Interviewer: The target is a LuxR C-terminal-related transcriptional regulator from Actinomycetes, possibly just one domain of it.

Target sequence: MLDALLSNIRKPPSALLDNLSAQDLQLWTLLATGMETGDIAHRMLVSERTAKRMVAALLHKLGVSNRIAAAALAGRYRLLDDVAEPGRIS

Starting minibinder: PSDRERLDRIYDEIVDFFAEHAGDPEELESLIRYLQEEVERIKVSAEELSVVRRIIEQFERKQSGEVSDYDEAFALFNRLDELIEQQ

Modelled complex:
């Protein structure tokens, strides 16, 4: 399942992480936990409409077409970062 | 509902699609049908109507497989967002 999801993730730009704002990263983390848009709106202190707009923009920035792919991408980057530091996970 | 309220609902349905349903072909089909019906009924600016019609065209191209992503549809959605925010 995870490998299939990761293989569905299309060509995120190599500089993508450098161009994400702190708000983008916060939103990405909330999406990766499976949080619904209404709860995201409460966490980020915005309207549901604004939260949906932010999610749509984030998914587009990440180059993915759905929240499952965004969550899978988040897991992939965090796993790669943790493997590069001895003594954490692996 | 007024024409402005109908356009606002069109906006909300498109953003819901991008945020929640962009990976679901059945949701794309439903959205296209809804937009096609609504665009014939609303009386809003020529520029707003033009953008909505172009969004529908890009969604149809995605549905048929002519394009493989939503890049153009999303760019047009950003334009619609700007037009509505200027009201």
């Amino acid at each position: 399942m995870l490998d299939a999801l990761l293989s569905n993730i299309r060509k995120p730009p190599s500089a993508l992480l450098d161009n994400l704002s702190a708000q983008d990263l916060q939103l990405w983390t909330l999406l990766a936990t499976g949080m619904e848009t209404g709860d995201i709106a409460h966490r980020m202190l915005v309207s549901e409409r604004t939260a949906k707009r932010m999610v749509a923009a984030l998914l587009h920035k990440l180059g993915v077409s759905n929240r499952i792919a965004a969550a899978a991408l988040a897991g992939r980057y965090r796993l790669l970062d943790d493997v590069a530091e001895p003594g954490r996970i692996s | 509902p007024s024409d402005r309220e109908r356009l606002d609902r069109i906006y909300d349905e498109i953003v819901d699609f991008f945020a929640e349903h962009a990976g679901d072909p059945e949701e794309l089909e439903s959205l296209i049908r809804y937009l096609q019906e609504e665009v014939e009924r609303i009386k809003v600016s020529a520029e707003e109507l033009s953008v909505v019609r172009r969004i529908i065209e890009q969604f149809e191209r995605k549905q048929s497989g002519e394009v493989s992503d939503y890049d153009e549809a999303f760019a047009l959605f950003n334009r619609l967002d700007e037009l509505i925010e200027q009201q």

Designer: All structures and binding effects here are computed, not measured.

Interviewer: In the binder's first helix, E20 hydrogen-bonds to target T37 and forms a salt bridge with R67. What does E20N do?

Designer: Computed binding goes up, and this mutant becomes the parent sequence. N20 only grazes target T37 and K52, so the contacts don't explain the gain.

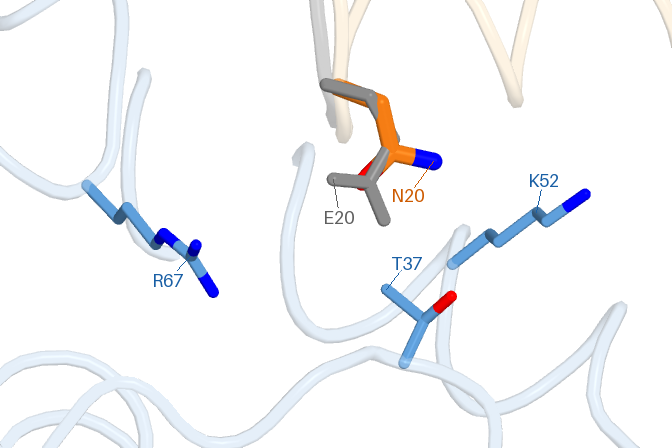
E20N near target T37, K52 and R67, with the old side chain gray, the new one orange and target residues blue. Each close-up shows one of several predicted models, with close polar atoms joined by dashes; the text goes by what most predictions agree on, which may be fewer bonds.

Interviewer: Y11, in the same helix, rests against target R49. How about Y11H?

Designer: It underperforms badly in silico. H11 hydrogen-bonds to R49, but binder F18 loses contact with target A56. The smaller ring may support the arginine less well.

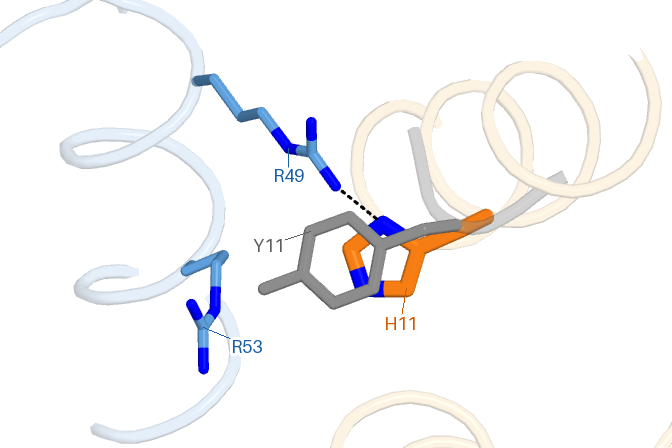
Y11H with target R49 and R53.

Interviewer: In the fourth helix, F74 lies against target A56, A57 and H60, while N78 hydrogen-bonds to R53. What about F74L with N78W?

Designer: That brings a large predicted loss. L74 keeps only H60, while W78 leans on R53 and A57 without the old hydrogen bond. Either swap could be responsible.

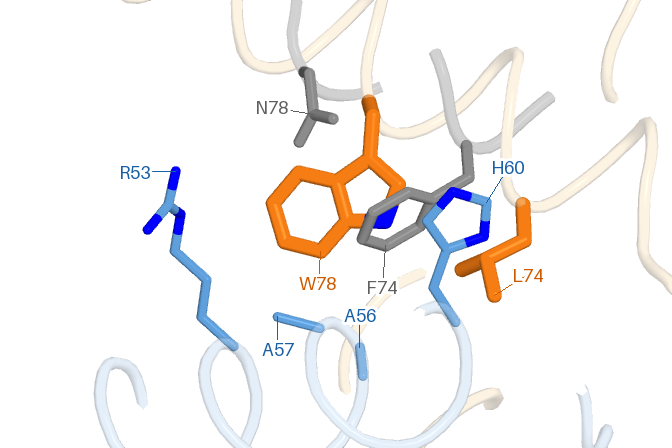
F74L and N78W with target R53, A56, A57 and H60.

Interviewer: And F74K, putting lysine on that alanine and histidine patch?

Designer: It comes out far behind in the prediction, with no reliable bound arrangement. A flexible, charged chain is probably a poor substitute for a ring over these alanines.

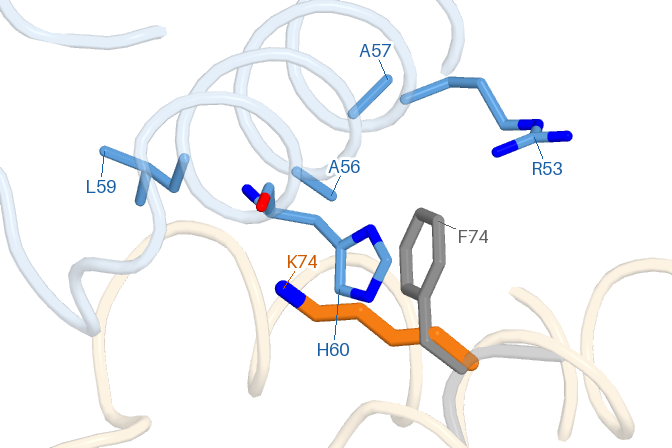
F74K laid onto the parent's pose, with target R53, A56, A57, L59 and H60.

Interviewer: Back in the first helix, V15 sits against target K52 and R53. What happens with V15G?

Designer: Computed binding drops sharply, and the binder's placement becomes uncertain. Glycine offers nothing to the hydrocarbon stems of those residues, and may also loosen the helix.

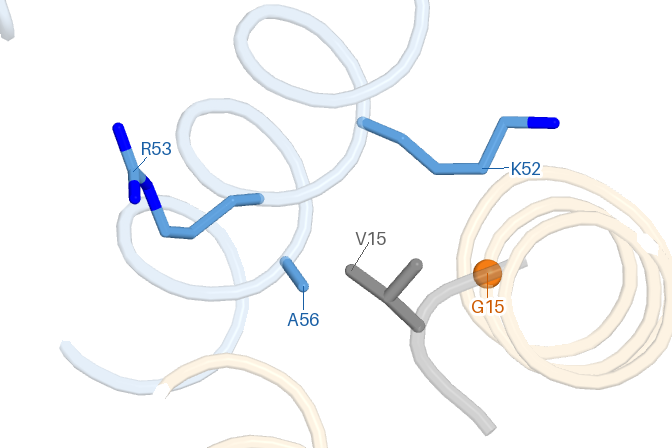
V15G with target K52, R53 and A56.

Interviewer: Y11F removes the hydroxyl from the ring touching target R49. What follows?

Designer: The swap is computed to be strongly unfavorable. F11 still meets R49, though binder D16 stops packing against target K52. The hydroxyl seems to matter, but the contacts don't show why.

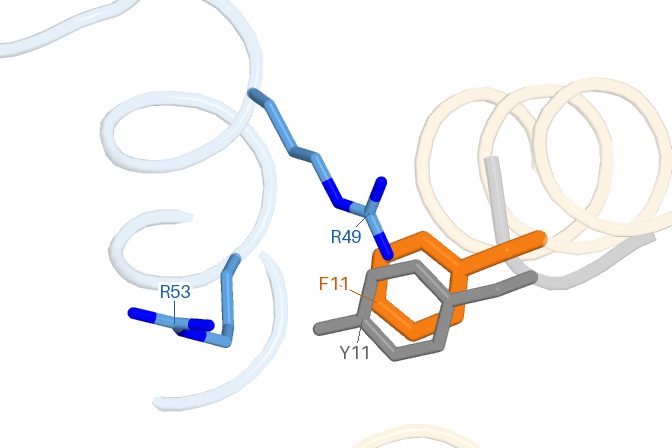
Y11F with target R49 and R53.

Interviewer: Suppose Y11P comes with F74Y, changing the rings on target R49 and on A56, A57 and H60?

Designer: The pair underperforms in silico. P11 merely brushes target R53, and Y74 retains A56 and H60. Proline gives up the R49 contact and tends to disrupt helices, though this mutant cannot separate the swaps.

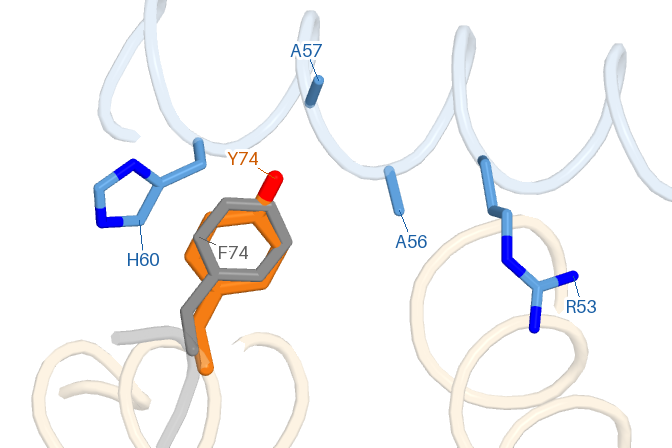
F74Y in the double mutant, with target R53, A56, A57 and H60.

Interviewer: What about Y11E, placing an acid where the ring meets target R49?

Designer: Computed binding goes down steeply, even though E11 forms salt bridges with target R49 and R53. Charge pairing apparently cannot replace what tyrosine provides here.

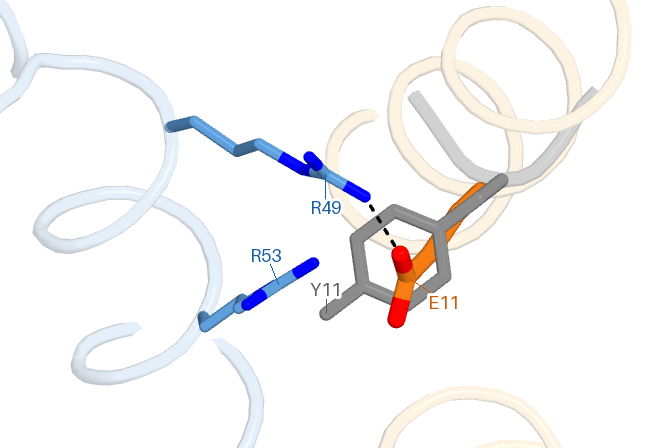
Y11E with target R49 and R53.

Interviewer: A22, in the loop after the first helix, touches target S65. How does A22F fare alongside F74L, on the alanine and histidine patch?

Designer: The mutant falls far behind in the prediction and has no dependable pose. Added bulk in the loop, the missing ring at 74, or both could be the cause.

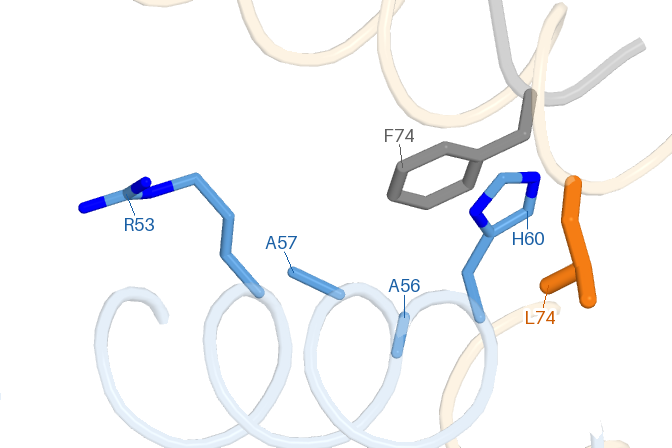
F74L in the double mutant, with target R53, A56, A57 and H60.

Interviewer: First-helix D12 forms a salt bridge with target R49, and fourth-helix F77 rests on R53. What do D12M and F77V do together?

Designer: They give a predicted loss. M12 lies against R49 and K52, while V77 has no lasting contact. Binder D81 gains a salt bridge to R49, and A22 a backbone hydrogen bond to target S65. However, binder V15 loses its packing on R53, and D16 and A19 theirs on K52. That thinner packing may outweigh the new bonds, but neither swap can be singled out.

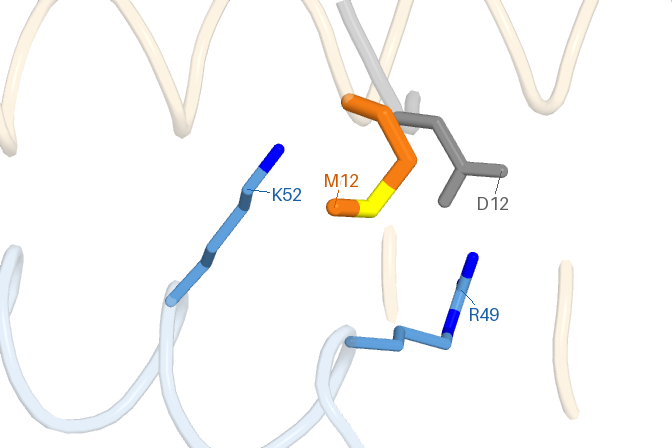
D12M in the double mutant, with target R49 and K52.

Interviewer: A19, in the first helix, nestles against target K52 and V55. And A19R?

Designer: It heavily underperforms in silico, and no convincing complex emerges. Arginine is probably too large for this spot, and it puts a positive charge beside K52.

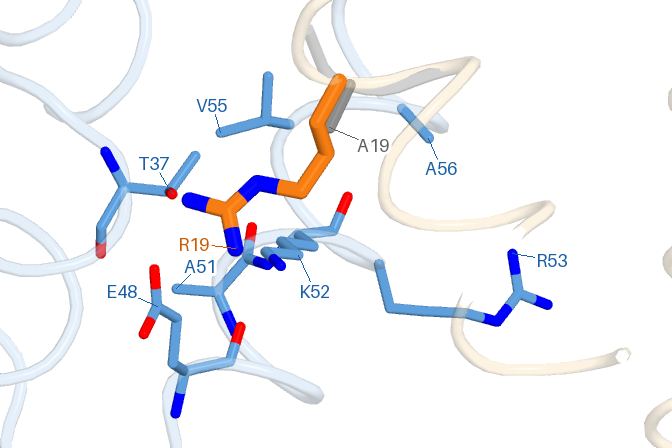
A19R laid onto the parent's pose, with nearby target residues including K52, V55 and A56.

Interviewer: V15T keeps the branched shape that meets target K52 and R53. What is the result?

Designer: Computed binding goes down. T15 touches both residues, but binder D16 no longer packs against K52. Taken with the glycine mutant, this suggests position 15 needs both some bulk and a nonpolar surface.

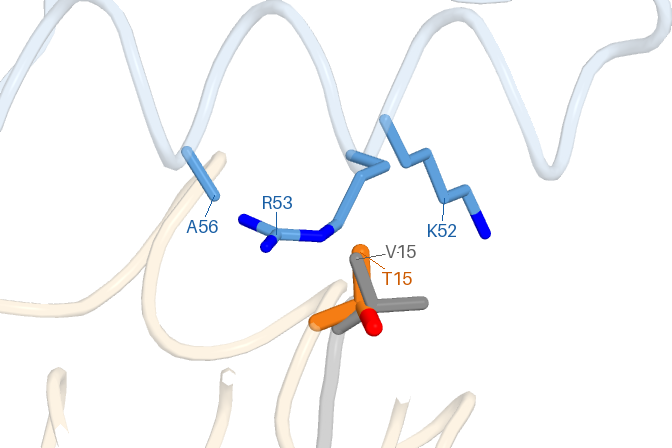
V15T with target K52, R53 and A56.

Interviewer: D71, in the fourth helix, hydrogen-bonds to target H60. How does D71S compare?

Designer: It comes out about level in the prediction, so the parent sequence stays. S71 hardly reaches H60, suggesting that the hydrogen bond contributes little.

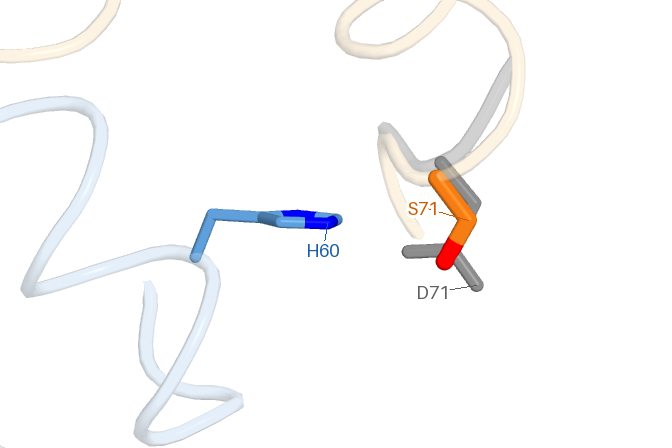
D71S with target H60.

Interviewer: First-helix F18 packs against target A56. What about F18Y?

Designer: That is computed to be unfavorable. Y18 still touches A56, so the contacts offer no clear reason. A hydroxyl may be costly in these nonpolar surroundings.

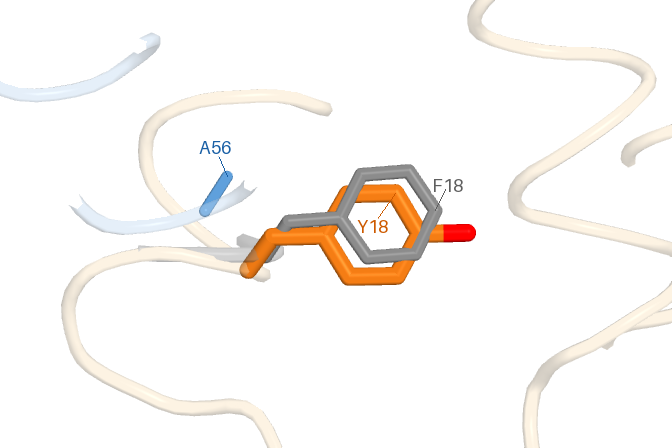
F18Y with target A56.

Interviewer: And F74Y alone, at the ring covering target A56, A57 and H60?

Designer: It outperforms the parent sequence in silico and takes its place. Y74 keeps A56 and H60 but not A57. The ring presumably preserves the main packing, though the contacts leave the gain unexplained. This also points to proline as the liability in the earlier Y11P and F74Y pair.

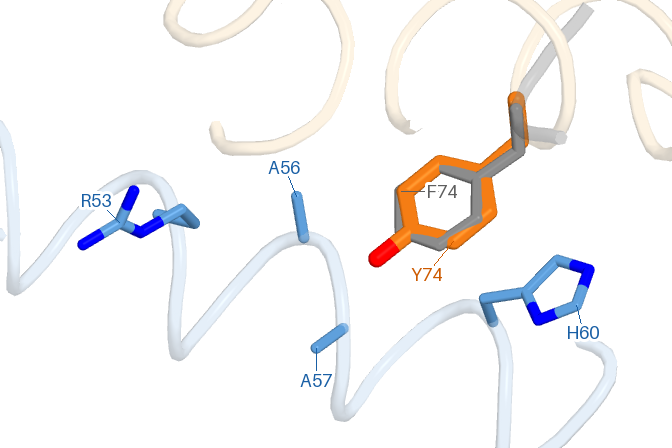
F74Y with target R53, A56, A57 and H60.

Interviewer: Loop residue G23 skims target S65 and N66, and Y74 now covers A56 and H60. What happens with G23Y plus Y74N?

Designer: There is a large predicted loss, and the binder shifts position. Y23 meets target I68, while N74 only grazes H60 and S65. Binder D12 and F77 pick up packing on target K52 and A56 respectively, but V15 loses R53, F18 loses A56 and A19 loses K52. Either swap might have displaced the first helix.

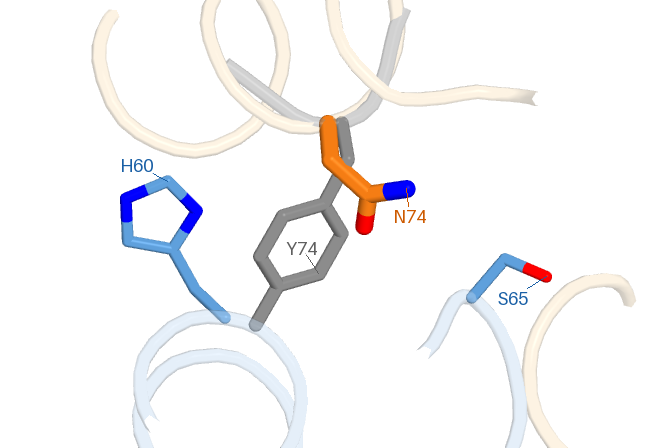
Y74N with target H60 and S65, the old binder laid onto the new pose.

Interviewer: What about Y74L by itself, on target A56 and H60?

Designer: Computed binding falls a long way, with no trustworthy pose. Being hydrophobic seems insufficient here, and a flat aromatic ring probably fits the patch better.

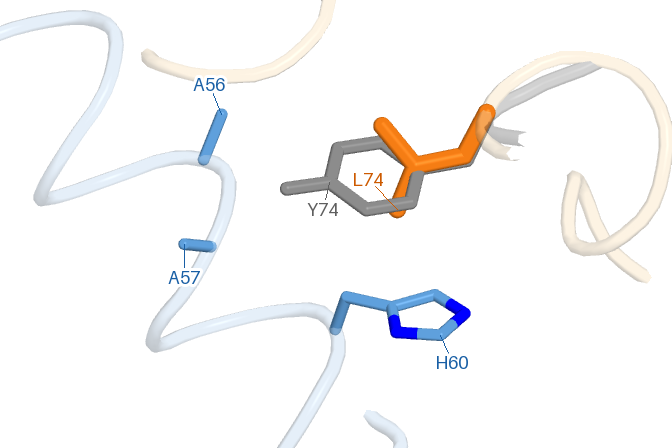
Y74L laid onto the parent's pose, with target A56, A57 and H60.

Interviewer: Loop residue A22 touches target S65, and fourth-helix D81 forms a salt bridge with R53. How do A22G and D81E fare together?

Designer: This mutant comes out ahead in the prediction and becomes the parent sequence. G22 only brushes target N66 and I68, while E81 keeps the salt bridge and also packs against R53. Binder N20 gains a hydrogen bond to target R67, and binder H21 bonds to the backbone of S65 and rests on N66. Glycine may let the loop settle, and glutamate reaches farther, but the credit cannot be divided.

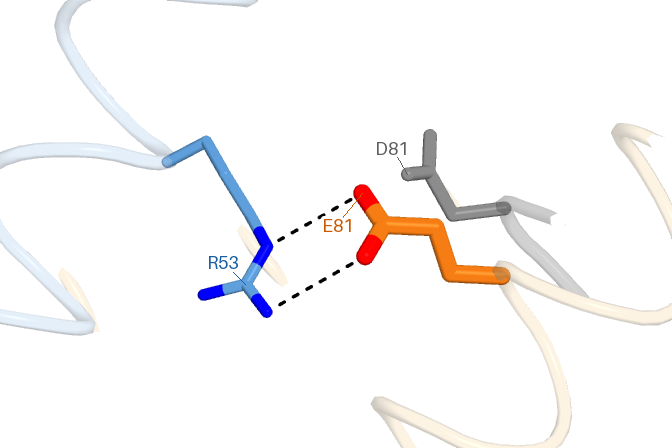
D81E in the double mutant, with target R53.

Interviewer: With G22 only lightly touching target N66 and I68, what does G22F do?

Designer: It is computed to be very unfavorable. F22 packs against target L59, S65 and N66, and binder N20 gains a hydrogen bond to T37. Yet binder H21 loses its hold on S65 and N66, and Y70 loses S65. The bulky ring seems to crowd out its neighbors, in keeping with the earlier A22F double mutant.

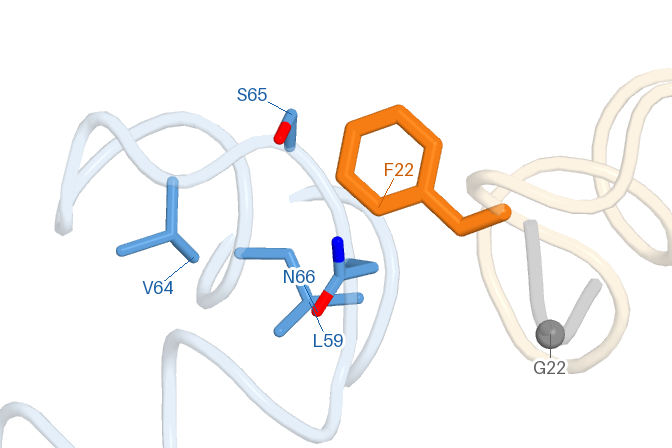
G22F with target L59, V64, S65 and N66, the old binder laid onto the new pose.

Interviewer: Which design is best overall?

Designer: The one carrying E20N, A22G, F74Y and D81E. It comes out far ahead of the start in the prediction, with a confidently modelled interface.

Final sequence: PSDRERLDRIYDEIVDFFANHGGDPEELESLIRYLQEEVERIKVSAEELSVVRRIIEQFERKQSGEVSDYDEAYALFNRLEELIEQQ

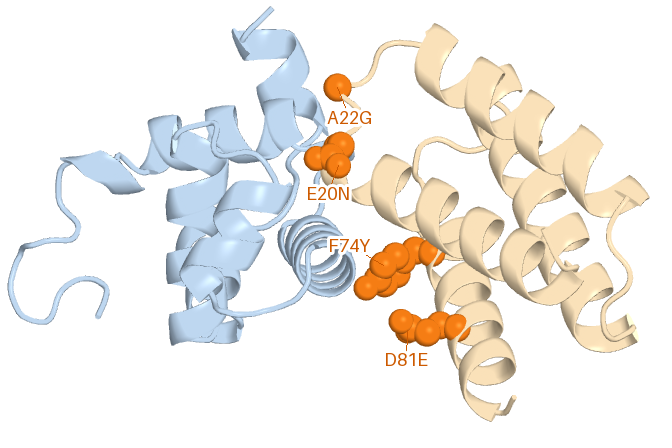
The final complex, with the target pale blue, the binder pale orange and side chains that differ from the start as orange spheres.

Interviewer: So what does this target want from a binder?

Designer: The predictions favor acids and close packing around target R49, K52 and R53. Binder D8 and D12 pair with R49, D16 with K52, and E81 with R53. Between them, the preferred residues are tyrosine at 11, valine at 15 and a small alanine at 19, with phenylalanine at 18 against target A56.

On the fourth helix, they favor an aromatic ring at 74 over target A56 and H60. Tyrosine does best, and in the final model it also hydrogen-bonds to R53, as does binder N78, with F77 packed alongside. Near the target's S65 and N66 loop, they favor asparagine at 20 and a small residue at 22, leaving room for binder H21.

They disfavor bulk at 19 or 22, glycine or threonine at 15, a non-aromatic residue at 74, and every tested replacement for Y11, even one that adds salt bridges.